A methionine in one of the target's loops lay at the heart of the binding site, where side chains from two binder helices converged on it. The target was a DUF7683 domain-containing protein from Dyadobacter, possibly represented here by a single domain, and the binder was an 87-residue minibinder. All structures and binding outcomes described here were predicted computationally, not measured.

Target sequence: MKIKRVIFVYDKTNEDLIDEILIDISIESLKSIFTPYEDDPNLIMSYDITEEQTSQLQLFKSIDFDFLNNIYQMECYQE

Starting binder sequence: MEELIEAAFKLVDSMKKMKSDREVRSSIKYVFFLVYNFILSSLEEERAEELIDELEEDFMKIRKLSKKKIVEELEKIAEKYKEKVKQ

Co-folded model of the target and the binder:
Amino acid sequence: MKIKRVIFVYDKTNEDLIDEILIDISIESLKSIFTPYEDDPNLIMSYDITEEQTSQLQLFKSIDFDFLNNIYQMECYQE
Amino acid sequence: MEELIEAAFKLVDSMKKMKSDREVRSSIKYVFFLVYNFILSSLEEERAEELIDELEEDFMKIRKLSKKKIVEELEKIAEKYKEKVKQ
């Protein structure tokens, strides 16, 4: 089974999930951007994306972050 | 031990009342951490590691489901591991 790593995009006002951006980034690279929770060494839970992470994420994928209108979280799922 | 799994069920029950996609999906990890620590506190290291691997797979499968289905699956997951630690 194949694991996908994505960014979930939520509307800031109503908090509906409105978009999904595929991020084909290795777990090794993601660990340099996000600090894993103690109980989540494999980064399978959700992680908030703030302006702090954006410059590093932009090295891997060109993403137009709009923090005025949207909330972003890194997610992991299996199809 | 039992307090952790009871807290997980309590959290799942409260998630049934959440209206926002973000709130429901962001709460999944807190259910995971409660069940994860319940397993660790209930079993020896080798057996706990086996169940935690299975738990991680279970959680990766529910991420894309609808809000209602996520809550239903989380309840089933908590029940599953409550029973598995007894074996």

The binder's second helix and the loop before it met target residues ranging from Y10 and E15 to Y37, D39 and the methionine, M45. Its third helix and the following loop met I44, M45 and the stretch from E75 to Q78. Each design was made from, and compared with, the best sequence found up to that point, called the parent sequence.

## Design 1: D21R

Binder residue D21, in the second helix, rested against the target's Y10, D16 and L17 and hydrogen-bonded to the L17 backbone. Its negative charge lay close to that of D16. With D21R, predicted binding fell sharply, and the mutation was discarded. No reliable bound structure emerged. Although arginine would remove the repulsion from D16, the short aspartate's fit and backbone hydrogen bond probably mattered more.

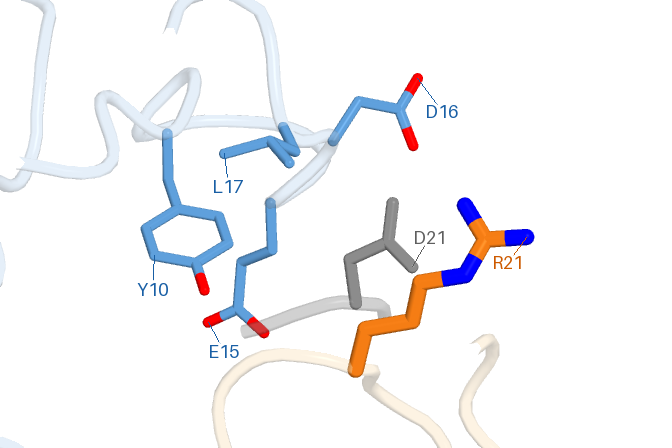
D21R is shown with target residues Y10, E15, D16 and L17, with the old side chain in gray, the new one in orange and the target's residues in blue. Only one of the repeated predictions is pictured each time, with dashes for its possible hydrogen bonds; the text counts only contacts that most of the models share.

## Design 2: S20L

S20, in the binder loop preceding the second helix, touched the target's E15 and formed a hydrogen bond with it. Once S20L was introduced, the design became a much weaker binder in the prediction, and serine was retained. The model could not place the binder with confidence. Leucine has no hydroxyl to offer E15, and its greasy bulk may have been unwelcome beside a carboxylate.

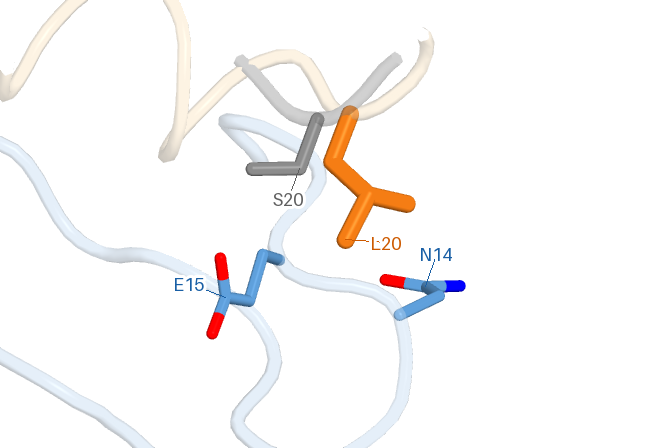
S20L is shown beside target residues N14 and E15.

## Design 3: E56D

E56, in the binder's third helix, hydrogen-bonded to the target's N42 and lay against I44. E56D left the design a weaker predicted binder and was not kept. Its position on the target was uncertain. Aspartate preserves the charge but is one methylene shorter, which suggested that reach was important here.

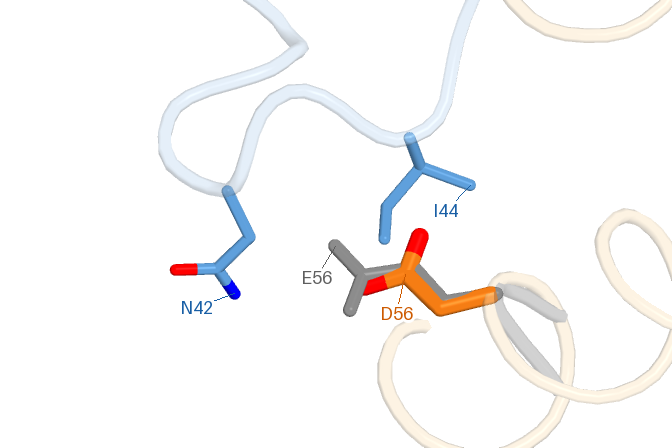
E56D is shown with target residues N42 and I44.

## Design 4: E56N

The same glutamate, spanning the target's N42 and I44, was next replaced by asparagine. The parent sequence was predicted to be by far the better binder, and it stayed in place. Again there was no dependable model of the complex. Asparagine is as short as aspartate and also uncharged, so the larger decline hinted that charge contributed alongside length.

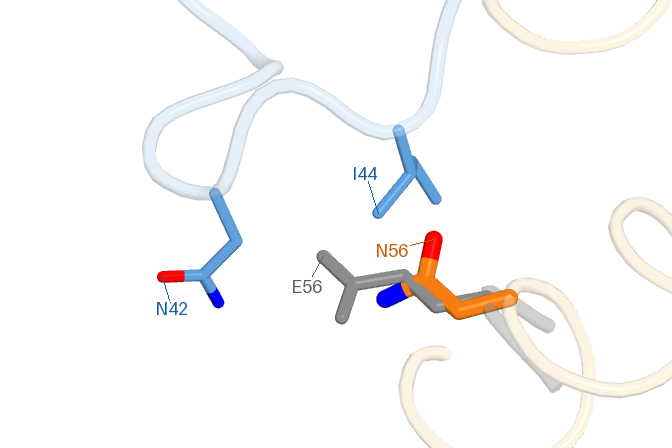
E56N is shown against target residues N42 and I44.

## Design 5: R22A

R22, in the binder's second helix, lay across the target's Y10, E15 and I71. It engaged E15 through both a salt bridge and a hydrogen bond between backbones. Carrying R22A, the design was predicted to bind far worse than the parent sequence and was dropped. No trustworthy arrangement of the two chains was found. Alanine could supply neither the charge nor the covering surface, and this design alone could not separate the two.

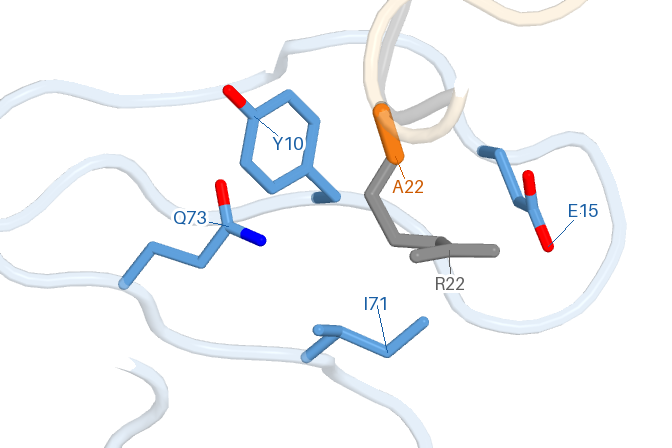
R22A is shown among target residues Y10, E15, I71 and Q73.

## Design 6: M60L

M60, in the binder's third helix, nestled among the target's I3, I44, C76 and Y77, while its backbone hydrogen-bonded to that of Q78. Predicted binding rose with M60L, and this design became the parent sequence. Leucine kept these interactions except the one with I3, and binder F32 no longer reached I44. The contacts therefore did not explain the gain. One possibility is that leucine, less flexible than methionine and well suited to a helix, settled into this hydrophobic patch at a lower cost.

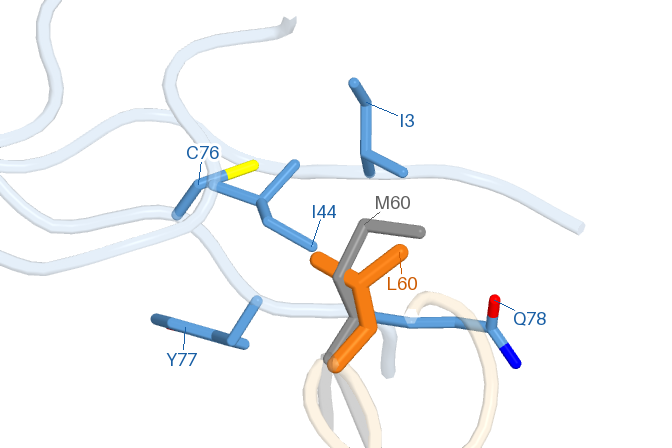
M60L is shown with target residues I3, I44, C76, Y77 and Q78.

## Design 7: F59E

The neighbouring binder residue, F59, pressed its ring against the target's M45. Once F59E was made, predicted binding became much weaker, so phenylalanine remained. The complex could not be modelled confidently. Glutamate probably left the nonpolar methionine poorly covered while bringing a charge to a place ill suited to it.

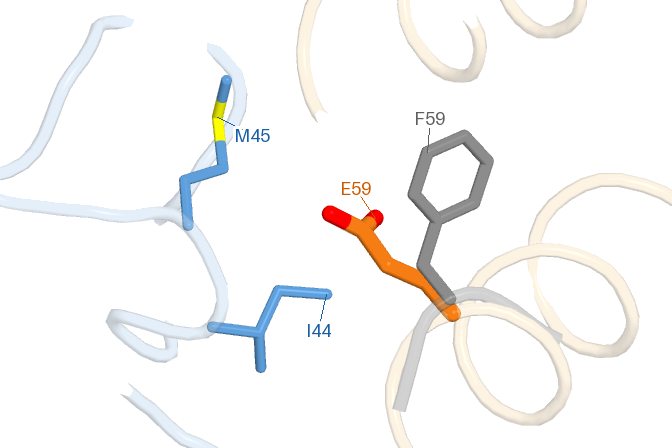
F59E is shown next to target residues I44 and M45.

## Design 8: R22F

Binder R22, with its salt bridge to E15 and its packing on Y10, E15 and I71, was changed to phenylalanine. R22F made the design a stronger predicted binder and was carried forward alongside M60L. The salt bridge disappeared, but the ring preserved the packing and the backbone hydrogen bond, and extended to the target's Q73. Elsewhere, binder D21 gained a backbone hydrogen bond with E15, R25 met L17, and R63 hydrogen-bonded to the C76 backbone. Taken with the alanine result, this implied that covering the Y10 and I71 surface mattered more than pairing charges with E15.

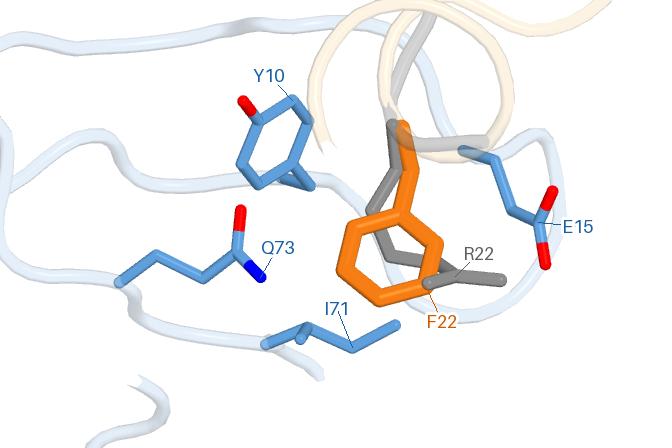
R22F is shown with target residues Y10, E15, I71 and Q73.

## Design 9: L60F

Binder L60, which sat against the target's I44, C76 and Y77, was exchanged for phenylalanine. The parent sequence remained much the better binder in the prediction and was kept. The ring reached the target's M1, I3 and Q78 but lost Y77. Binder R63 met M45 while giving up F8 and the C76 backbone, and R25 parted from L17. The larger, rigid side chain appeared to gain its new neighbours by disturbing the surrounding fit.

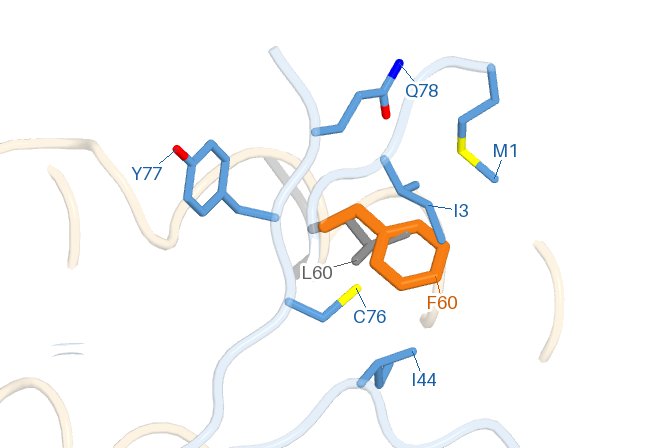
L60F is shown among target residues M1, I3, I44, C76, Y77 and Q78.

## Design 10: L60K

Lysine was then substituted for the same leucine in the patch formed by the target's I44, C76 and Y77. Carrying L60K, the design was expected to bind worse than the parent sequence, and it was set aside. Lysine touched I3 and I44 and kept the backbone bond to Q78, but no longer met C76 or Y77. Binder R63 also lost its bond to the C76 backbone. A slender, charged side chain seemed a poor substitute for a compact hydrophobic one.

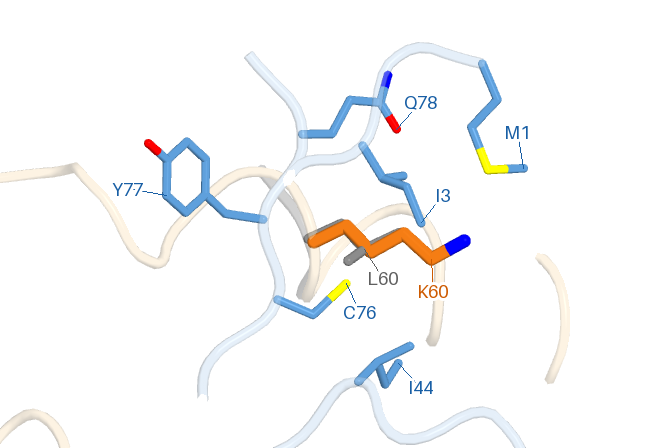
L60K is shown with target residues M1, I3, I44, C76, Y77 and Q78.

## Design 11: E56Y

Binder E56, still hydrogen-bonded to the target's N42 and resting on I44, was mutated to tyrosine. Computed binding went down with E56Y, and glutamate was retained. Tyrosine stayed on I44 but bonded to the D39 backbone in place of N42. Binder F33 and L60 picked up D40 and I3, respectively, whereas the links from N37 to D39, R25 to L17 and R63 to C76 were lost. Length alone was apparently insufficient, since glutamate, combining reach with a carboxylate, had fared better than both shorter and bulkier replacements.

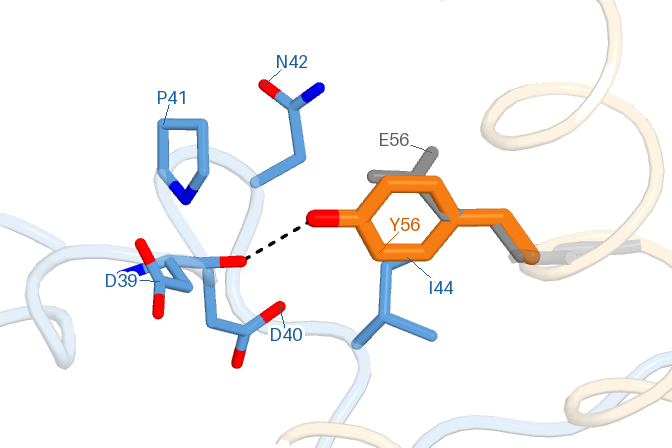
E56Y is shown with target residues D39, D40, P41, N42 and I44.

## Design 12: F33W

F33, in the binder's second helix, lay against the target's Y37 and D39. With F33W introduced, the design became a far weaker predicted binder and was not pursued. Tryptophan touched only Y37. Binder K29 lost both its packing on Y37 and its hydrogen bond to S46, and N37 lost its bond to D39. The larger ring system may have pushed the helix away from this target loop.

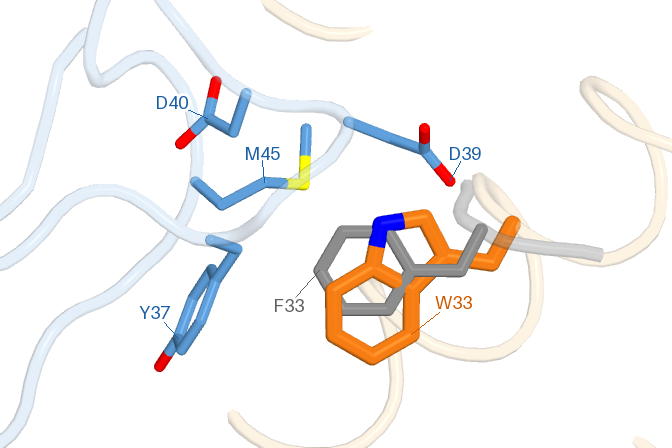
F33W is shown beside target residues Y37, D39, D40 and M45.

## Design 13: F22M

Binder F22, which covered the target's Y10, E15, I71 and Q73, was replaced by methionine. F22M left the design a weaker binder in the model, so the ring stayed. Methionine held the same contacts apart from Q73, while binder R63 lost its bond to the C76 backbone. A flexible hydrophobic chain probably covered this surface less completely than a broad, flat ring.

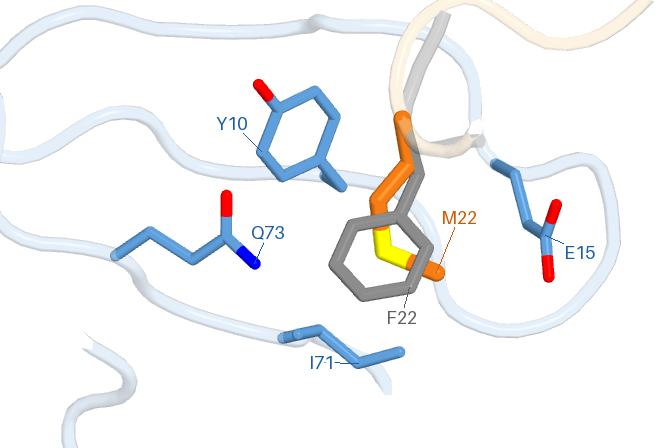
F22M is shown with target residues Y10, E15, I71 and Q73.

## Design 14: K64R

K64, in the binder loop after the third helix, lay against the target's F8 and Y77 and formed a salt bridge with E20. K64R roughly matched the parent sequence in predicted binding and was not adopted. Arginine kept the salt bridge and the packing on Y77, and traded contact with F8 for a hydrogen bond to Y77. Either long, positive side chain seemed able to serve E20.

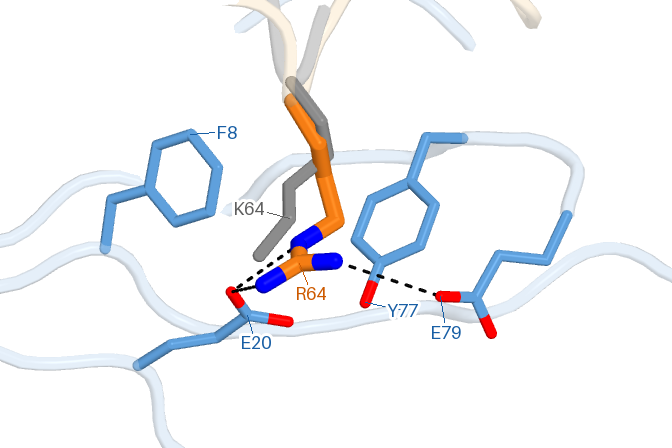
K64R is shown with target residues F8, E20, Y77 and E79.

## Design 15: F33L

Binder F33, resting on the target's Y37 and D39, was changed to leucine. Carrying F33L, the design was predicted to bind far worse than the parent sequence and was abandoned. Leucine touched D39 and M45 but not Y37, and the hydrogen bonds from binder K29 to S46, N37 to D39 and E56 to N42 all disappeared. Since tryptophan had also fared badly, a ring of phenylalanine's size seemed to hold the nearby polar residues in register.

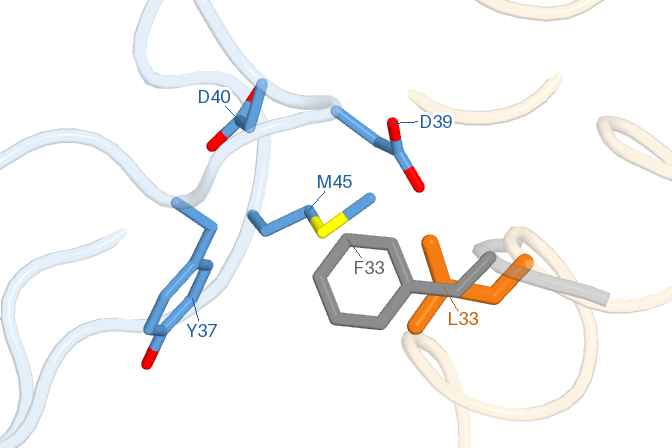
F33L is shown with target residues Y37, D39, D40 and M45.

## Design 16: S26N

S26, in the binder's second helix, hydrogen-bonded to the target's Q73. Predicted binding improved with S26N, which was incorporated into the parent sequence. Asparagine bonded to the same glutamine, so the contacts offered no clear explanation. Its longer side chain, with an amide able to both donate and accept hydrogen bonds, may have met Q73 with better geometry.

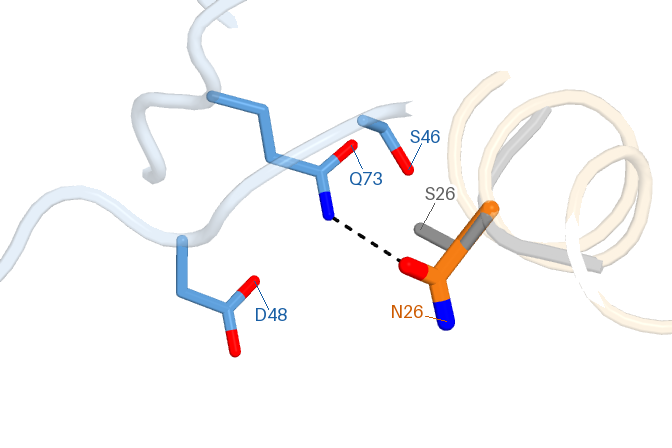
S26N is shown near target residues S46, D48 and Q73.

## Design 17: R63K

R63, in the binder loop after the third helix, lay against the target's F8 and Y77, hydrogen-bonded to the I44 backbone and formed a salt bridge with E75. Once R63K was introduced, the design became a tighter binder in the prediction and took over as the parent sequence. Lysine gave up F8 but kept the other interactions, added packing on E75 and bonded to the C76 backbone as well. Its compact ammonium group may have fitted between the backbone carbonyls and E75 better than arginine's wide, planar tip.

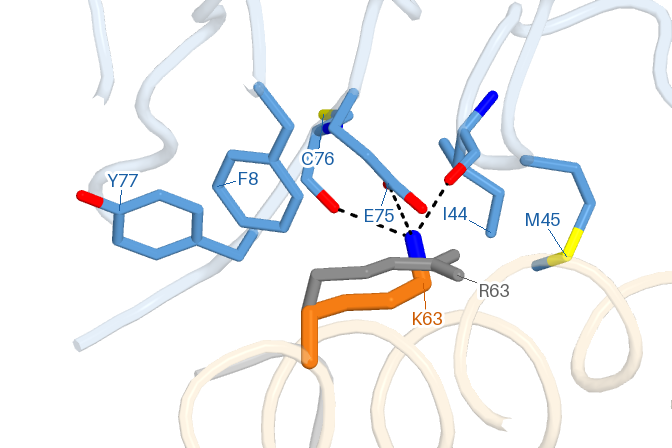
R63K is shown among target residues F8, I44, M45, E75, C76 and Y77.

## Design 18: K61F

K61, in the binder's third helix, touched only the target's Q78. K61F left the design about as good a binder in the prediction, and lysine was retained. Phenylalanine met both Q78 and E79. These polar residues at the target's C-terminus probably offered an aromatic ring little to gain.

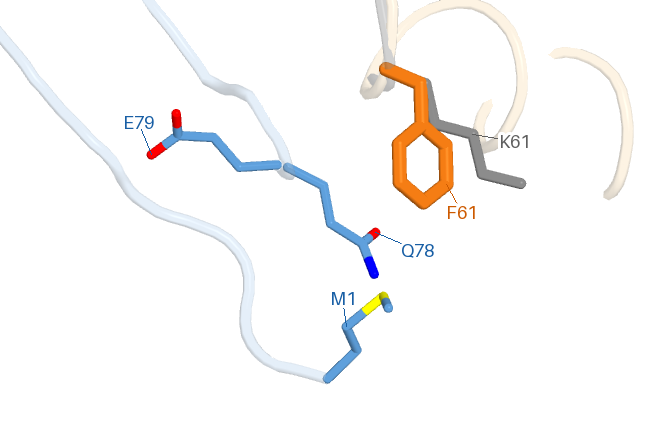
K61F is shown with target residues M1, Q78 and E79.

## The resulting binder

The best design overall carried R22F/S26N/M60L/R63K. It was predicted to bind far better than the starting sequence, and its interface was modelled with confidence.

Final binder sequence: MEELIEAAFKLVDSMKKMKSDFEVRNSIKYVFFLVYNFILSSLEEERAEELIDELEEDFLKIKKLSKKKIVEELEKIAEKYKEKVKQ

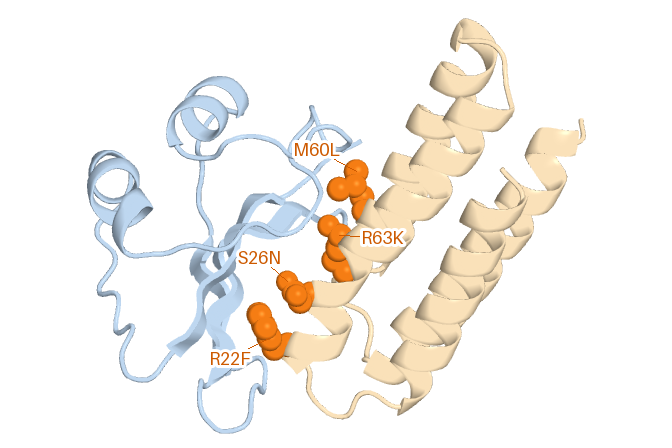
The final complex is shown with the target in pale blue, the binder in pale orange and the side chains that differ from the start as orange spheres.

## What the target favored

The predictions favored hydrophobic side chains closely matched in shape to their part of the target. Phenylalanine was preferred at binder position 22 over Y10 and I71, at 33 against Y37 and D39, and at 59 on M45. Leucine best suited position 60, among I44, C76 and Y77.

Around these, the predictions favored polar residues of particular lengths: serine at binder position 20 for E15, aspartate at 21 for the L17 backbone, asparagine at 26 for Q73, and glutamate at 56 for N42. Lysine was preferred at 63, where it joined E75 to the backbone of I44 and C76. Position 64 accepted lysine or arginine opposite E20, and 61 tolerated lysine or phenylalanine.

The predictions argued against introducing charge at binder positions 59 and 60, adding bulk at 20, 21, 33, 56 or 60, and shrinking the side chains at 22, 33 or 56. Charge matching alone was a poor guide, because the best design kept an aspartate near the target's D16 and gave up a salt bridge to E15.